# Minibinder variants against a LacI family regulator

The target was a LacI family DNA-binding transcriptional regulator from Desulfobulbales.

Target sequence: MSDFWLEILRRQAEANGRSTVARELGVSASTISLVLADKYPAATDSIEARVMAIYGRDGLIHCPELGEVTPATCVACWERAHKIGVRCGNPATIRLHKACMKCDLRK

Starting binder sequence: SVAELSEEQYEELMRDLRDIFRRHMGHRHSEEEVDRLLRKFIALVYFAKYIRAPEGDYTAEDVRREARELLRDYLRFNQ

All structures described here, and every gain, loss or lack of change, were computed rather than measured.

## Helices 2 and 3 across the target surface

The first variant, F41Q/F47W/I51D/F77L, was predicted to bind better than the starting design. On binder helix 2, W47 kept the packing against target L34 and K39 and also reached A37, while D51 traded isoleucine's contact with target S33 for a salt bridge to R18. Binder Q41 only grazed target P41, against which binder Y74 now packed. On helix 3, L77 held target S46 and I47 but gave up V27 and R50. The charge pair and larger ring may have outweighed these losses. This variant became the incumbent, the design on which further swaps were made.

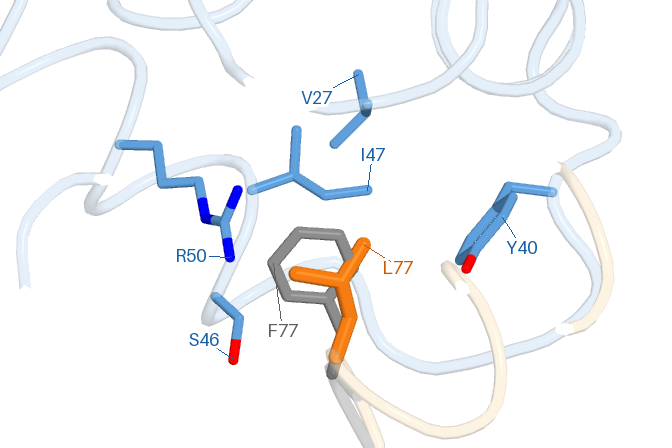
F77L beside target V27, S46, I47 and R50, with the old side chain gray, the new one orange and target residues blue. Only one of the repeated predictions is pictured each time, with dashes for its possible hydrogen bonds; the text counts only contacts that most of the models share.

With R52K/E69I/D73E/L77F, the modelled interface deteriorated sharply, and no reliable pose emerged. In the incumbent, binder D73 hydrogen-bonded to target S28 and T31, and binder R52 to the backbone of target A29. Both swaps there preserved charge, so altered reach may have mattered: glutamate's extra methylene can move a carboxylate away from its partners.

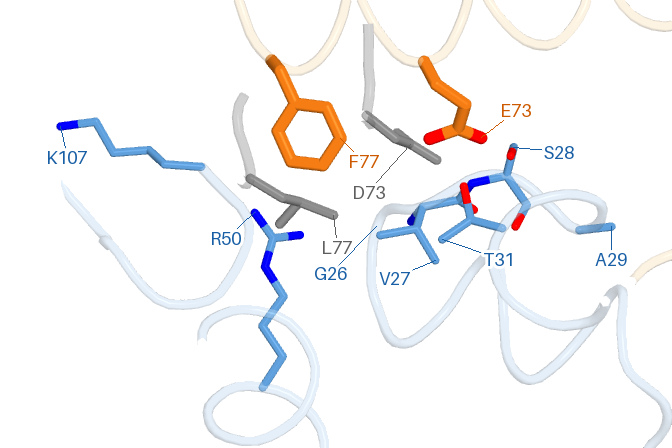
L77F and D73E laid onto the incumbent's pose, near target V27, S28, T31 and R50.

W47F/Y50E/N78H was predicted to bind far worse and could not be placed with confidence. It shrank the ring lying on target L34, A37 and K39, although the starting design had managed with phenylalanine there. Binder Y50 had no stable target contact and N78 only marginal ones, so the contacts did not explain a loss this large.

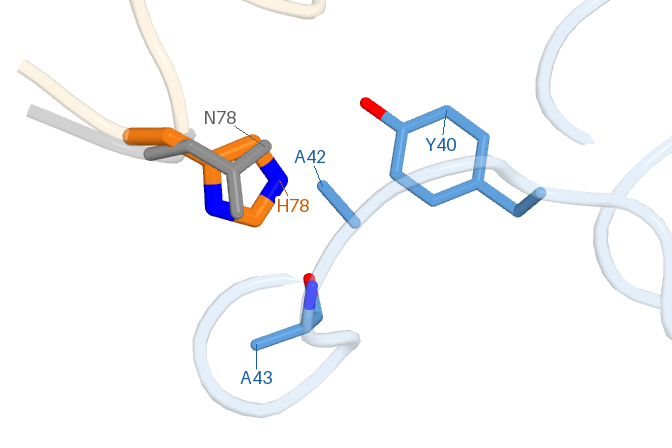
N78H beside target Y40, A42 and A43.

## Around target A29, S30 and L34

The pair E66R/L70F was expected to hurt greatly, and it left the binding pose uncertain. Binder E66 had hydrogen-bonded to target S30, while binder L70 sat against target S30, T31 and L34. Arginine reverses the charge and replaces a hydrogen-bond acceptor with a donor, and phenylalanine adds bulk. This variant alone could not separate the two effects.

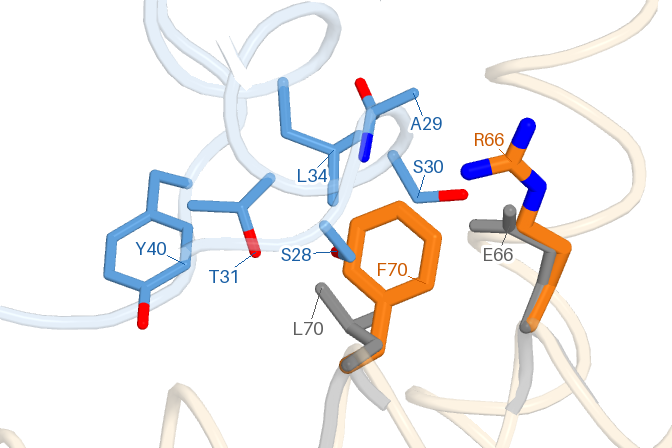
L70F and E66R superimposed on the incumbent's pose, with target S30, T31, L34 and Y40.

R52W/L70I also made the modelled interface deteriorate severely, with no dependable pose. Tryptophan put a rigid ring where binder R52 had lain against target R18 and A29. Isoleucine kept binder position 70 hydrophobic but branched closer to the backbone. Either change of shape could have spoiled the fit.

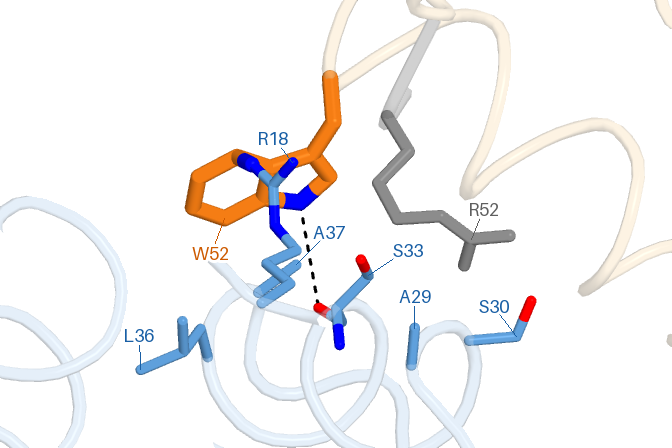
R52W among target R18, A29, S33, L36 and A37.

Much weaker binding was predicted for Q41V/E66Y/E69L/L70E, whose placement was unresolved. Binder Q41 and E69 had made only glancing contacts, making the other swaps likelier causes. Those removed the carboxylate bonded to target S30 and put a charge next to target L34, where shedding its water would probably be costly.

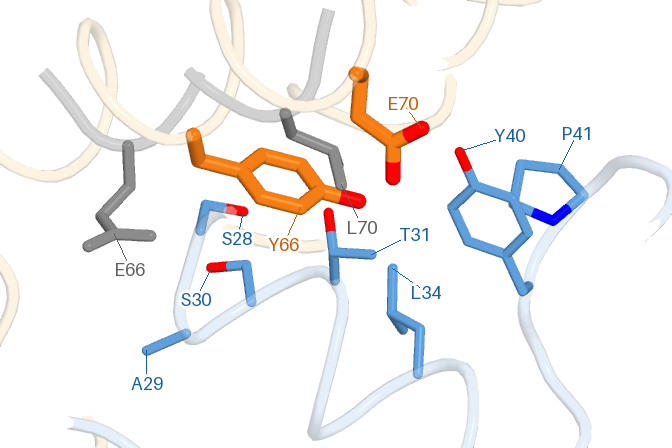
L70E and E66Y overlaid on the incumbent's pose, near target S30, T31 and L34.

## The flanks at target R18 and R50

R52F/R76L/L77R was predicted to bind far worse. Binder F52 packed against target R18, S33, L36 and A37, but neighbouring binder D51 lost its salt bridge. Binder L76 kept neither arginine's hydrogen bond to the target G26 backbone nor its contact with K107. Binder R77 hydrogen-bonded to target S46, yet placed a positive charge near target R50, as R76 had before. The new packing apparently failed to offset the lost polar contacts.

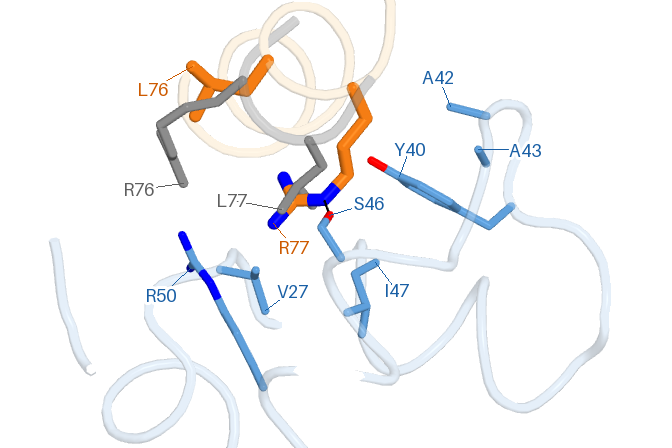
L77R and R76L with target Y40, S46, I47 and R50.

The modelled interface deteriorated markedly with Q41Y/D51E/E66A. Binder E51, despite retaining the negative charge, formed no salt bridge with target R18, and binder A66 could not keep the hydrogen bond to target S30. Binder Y41 packed against target P41, but binder Y74 lost that same contact. The result suggested that side-chain length mattered at position 51 as well as charge.

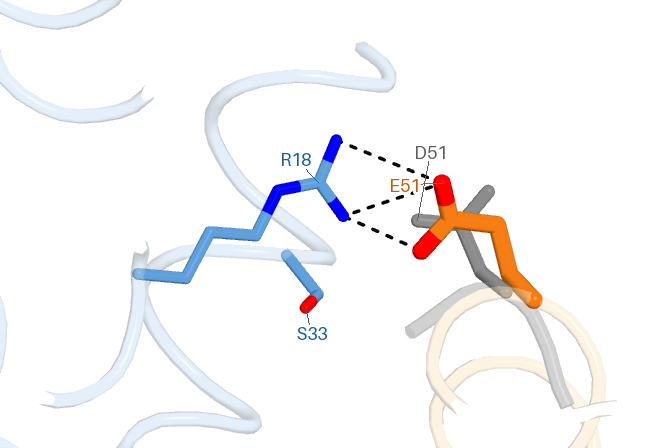
D51E beside target R18 and S33.

## Helix 3 and the surface from target S30 to P41

E66A/L70K/N78E was expected to hurt badly and yielded no trustworthy pose. It removed the side-chain hydrogen bond to target S30, put lysine at the hydrophobic contact with target L34, and added an acid near target Y40 and A42. Charges of both signs at binder position 70 had now accompanied large losses, though always with other swaps.

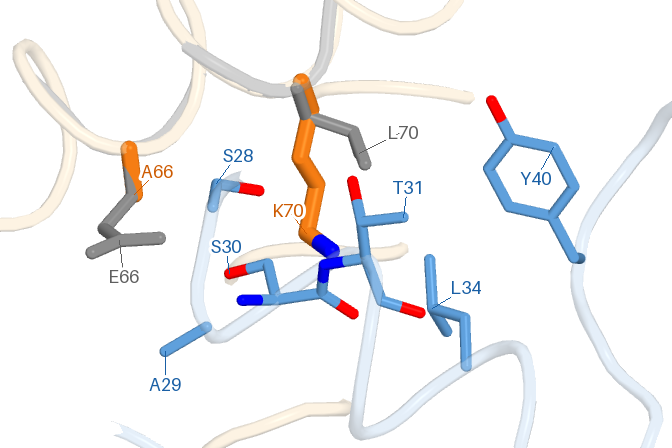
L70K and E66A mapped onto the incumbent's pose, with target S30, T31 and L34.

R52L/L70F improved the modelled interface and became the incumbent. Binder F70 kept leucine's contacts with target S30, T31 and L34 and extended to Y40 and P41. Binder L52 still lay against target R18 and A29, without the hydrogen bond to A29. New hydrogen bonds joined binder E66 to the target S30 backbone and binder N78 to target Y40. The ring plausibly filled the site more completely, which pointed to E66R, or its combination with F70, as the problem in the earlier pair.

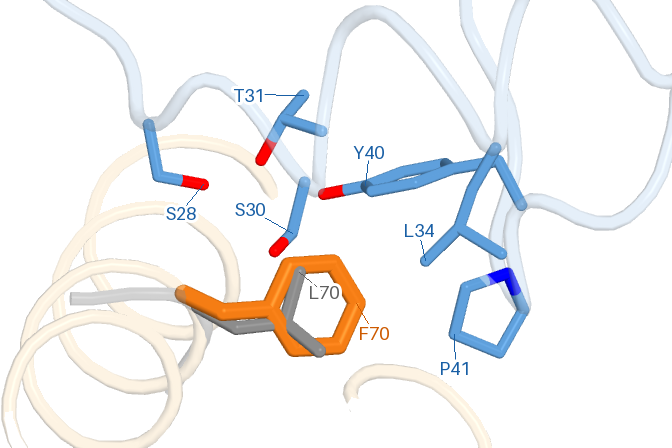
L70F among target S30, T31, L34, Y40 and P41.

Against this new incumbent, E66V/F70E/L77F was predicted to bind far worse, and no convincing pose was found. Valine's side chain could not reproduce the hydrogen bonds from binder E66 to target S30, and glutamate replaced the central ring with a charge. L77F merely restored the starting residue, so it seemed the least likely cause.

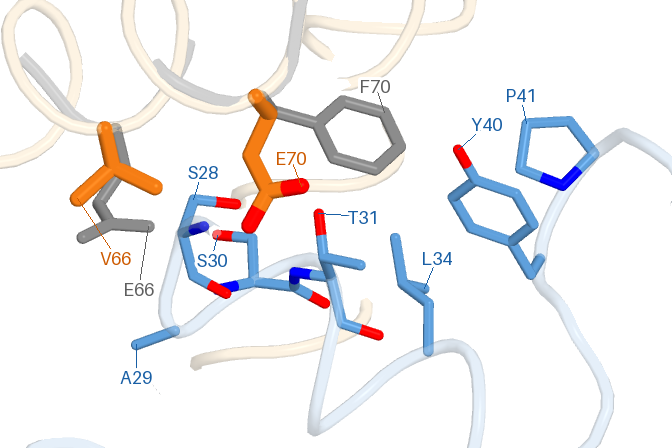
F70E and E66V laid onto the incumbent's pose, beside target S30, L34, Y40 and P41.

A large deterioration of the modelled interface followed L44I/F70G/R76N/N78L, leaving the pose in doubt. Glycine deleted the side chain spanning target L34, Y40 and P41, and it also tends to destabilize helices. The other swaps altered residues that had packed against target L34 and P41 or hydrogen-bonded to target G26 and Y40, so the damage may have been cumulative.

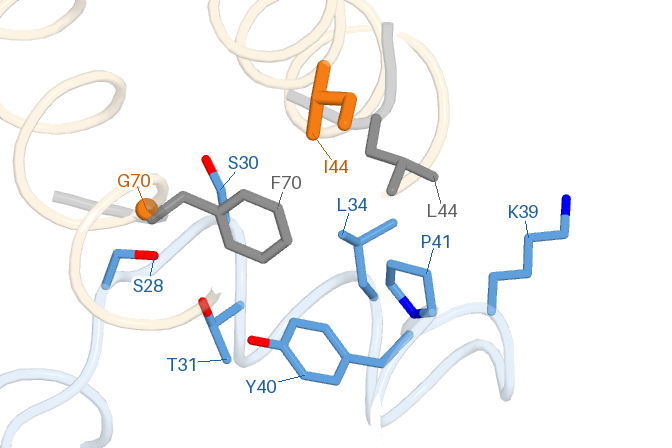
F70G and L44I near target T31, L34, Y40 and P41.

L44K/R76W was expected to hurt substantially. Binder K44 still touched target L34 and P41, while binder W76 exchanged the hydrogen bond to target G26 for packing against S46, I47 and R50. Binder E69, Y74 and L77 gained contacts, but binder A48 lost target L34, binder F70 lost target P41, and binder N78 lost its bond to target Y40. Removing the like charge near target R50 was evidently not enough, perhaps because lysine suited its hydrophobic surroundings poorly.

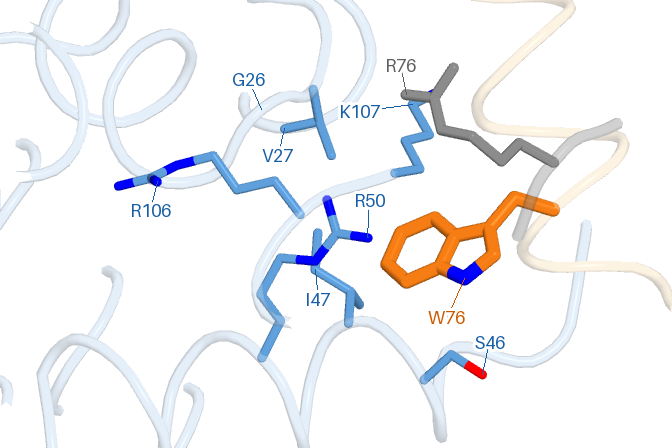
R76W with target G26, S46, I47 and R50.

## The rim and the polar patch at target S28 to S30

K49M/P54D/E69D was predicted to bind better, and all three swaps were carried forward. Binder M49 brushed target S30, binder D69 touched target S28 as lightly as glutamate had, and D54 in the binder loop made no lasting target contact. Binder E66 gained packing against target S30. These small differences did not clearly account for the improvement.

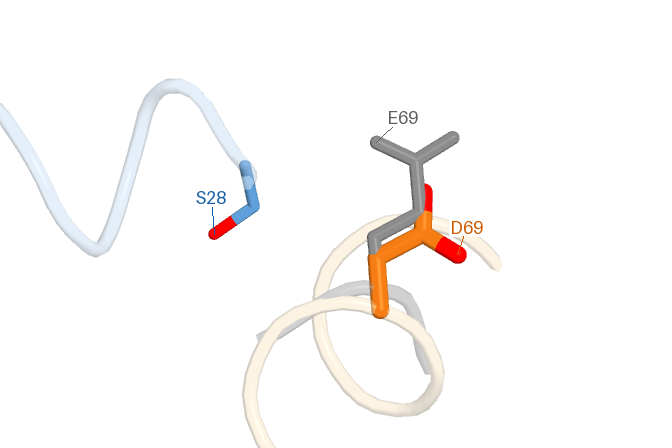
E69D beside target S28.

With L52Y/E66R/D73L, the modelled interface deteriorated steeply and the binder had no well-defined position. In the incumbent, binder E66 hydrogen-bonded to target A29 and S30, and binder D73 to target S28 and T31. Neither replacement side chain can accept such bonds, a likely reason for the loss. Tyrosine also added bulk where binder L52 met target R18, A29 and S33.

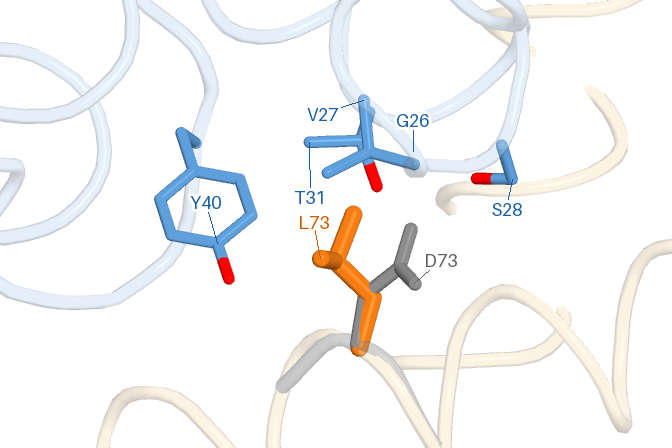
D73L superimposed on the incumbent's pose, near target V27, S28 and T31.

## Peripheral binder positions and the face opposite target S30

H29P/V45A/A60D left predicted binding essentially unchanged and was not adopted. Binder positions 29 and 60 had no persistent target contact before or after, and A45 skimmed target S30 just as valine had. Binder D54 and E55 gained salt bridges to target R18 without evident benefit.

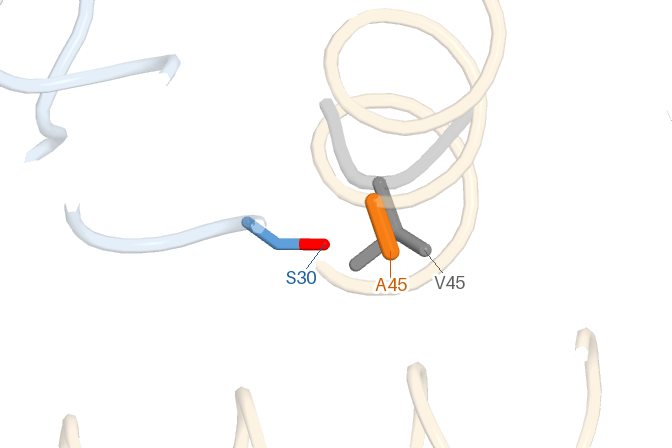
V45A next to target S30.

R23E/H29P/V45A was expected neither to help nor to hurt, so the incumbent stood. The charge reversal on binder helix 1 involved a position that did not engage the target. Binder E55 again paired with target R18, and binder D73 added packing against target S28.

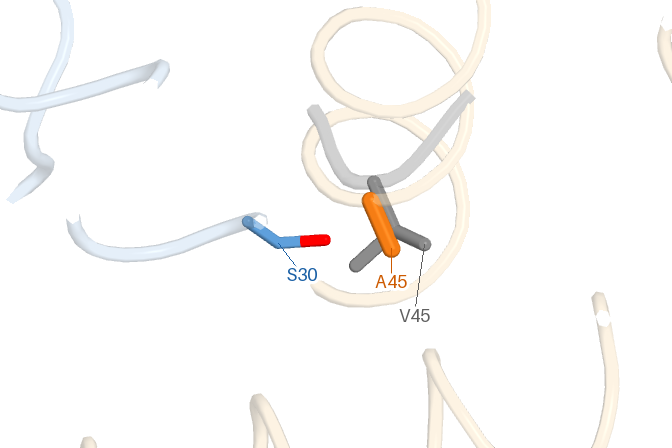
The V45A swap with target S30.

The modelled interface was likewise about as good with E11Q/V45A, which was not retained. Binder position 11 held no stable target contact, and the salt bridge from binder E55 to target R18 reappeared. These neutral variants suggested that alanine was tolerated at binder position 45, and that target R18, already paired with binder D51, gained little from further acids.

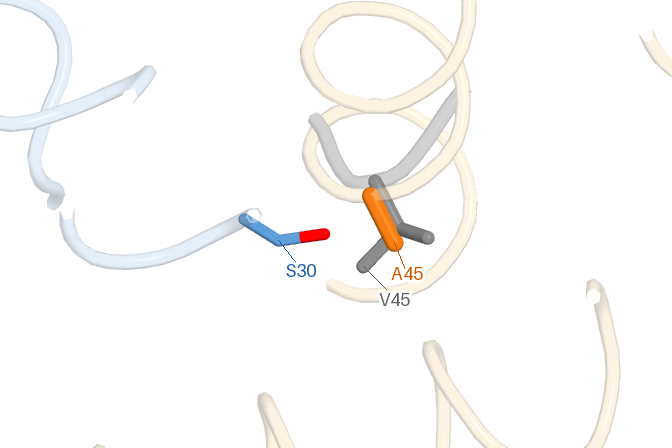
Target S30 and the binder swap V45A.

D51S/E66K/F70G/L77A was predicted to bind far worse and gave no credible pose. It removed the acid paired with target R18, reversed the charge facing target S30, deleted the central ring and shortened the side chain against target S46 and I47. With so much changed, no single swap could be blamed.

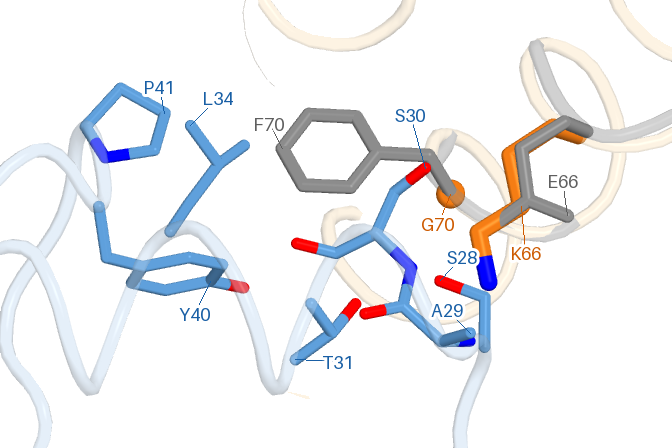
F70G and E66K overlaid on the incumbent's pose, with target S30, L34, Y40 and P41.

## The whole interface

The best design was the incumbent established by K49M/P54D/E69D. It carried F41Q/F47W/K49M/I51D/R52L/P54D/E69D/L70F/F77L, had a confidently modelled interface, and was predicted to bind far better than the starting design.

Final binder sequence: SVAELSEEQYEELMRDLRDIFRRHMGHRHSEEEVDRLLRKQIALVYWAMYDLADEGDYTAEDVRREARDFLRDYLRLNQ

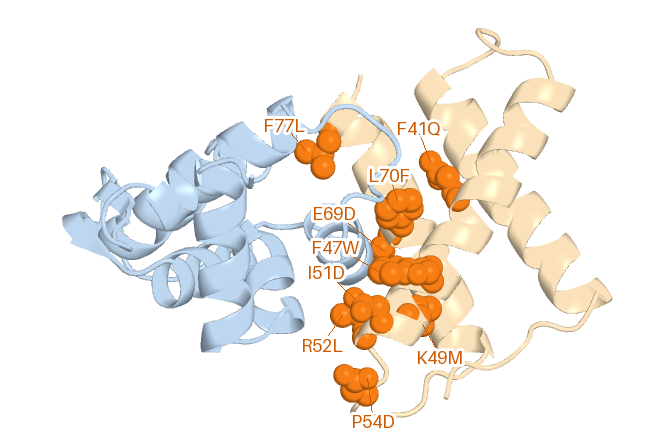
The final complex, with the target pale blue, the binder pale orange and side chains that differ from the start as orange spheres.

The predictions favored a hydrophobic centre over target L34, Y40 and P41. Phenylalanine at binder position 70 spanned this patch, surrounded by binder L44, the small A48, and the aromatic W47 and Y74. Leucine served at binder position 52, against target R18, A29 and S33, and at position 77, against target S46 and I47.

Around that centre, they favored precisely placed acids: binder D51 for target R18, binder E66 for target A29 and S30, and binder D73 for target S28 and T31. Carboxylates suit the arginine, hydroxyls and backbone amides of this surface. Binder R76 added hydrogen bonds to the target backbone at G26 and R106, and binder N78 bonded to target Y40.

The predictions disfavored variants that replaced binder E66, D73 or R76, lengthened D51, put a charge at 44 or 70, put glycine at 70, or placed an aromatic ring at 52. Swaps at binder positions 11, 23, 29, 45 and 60 made little predicted difference. Because every variant combined swaps, these preferences remain inferences, best supported for keeping glutamate at 66 and a large hydrophobic side chain at 70.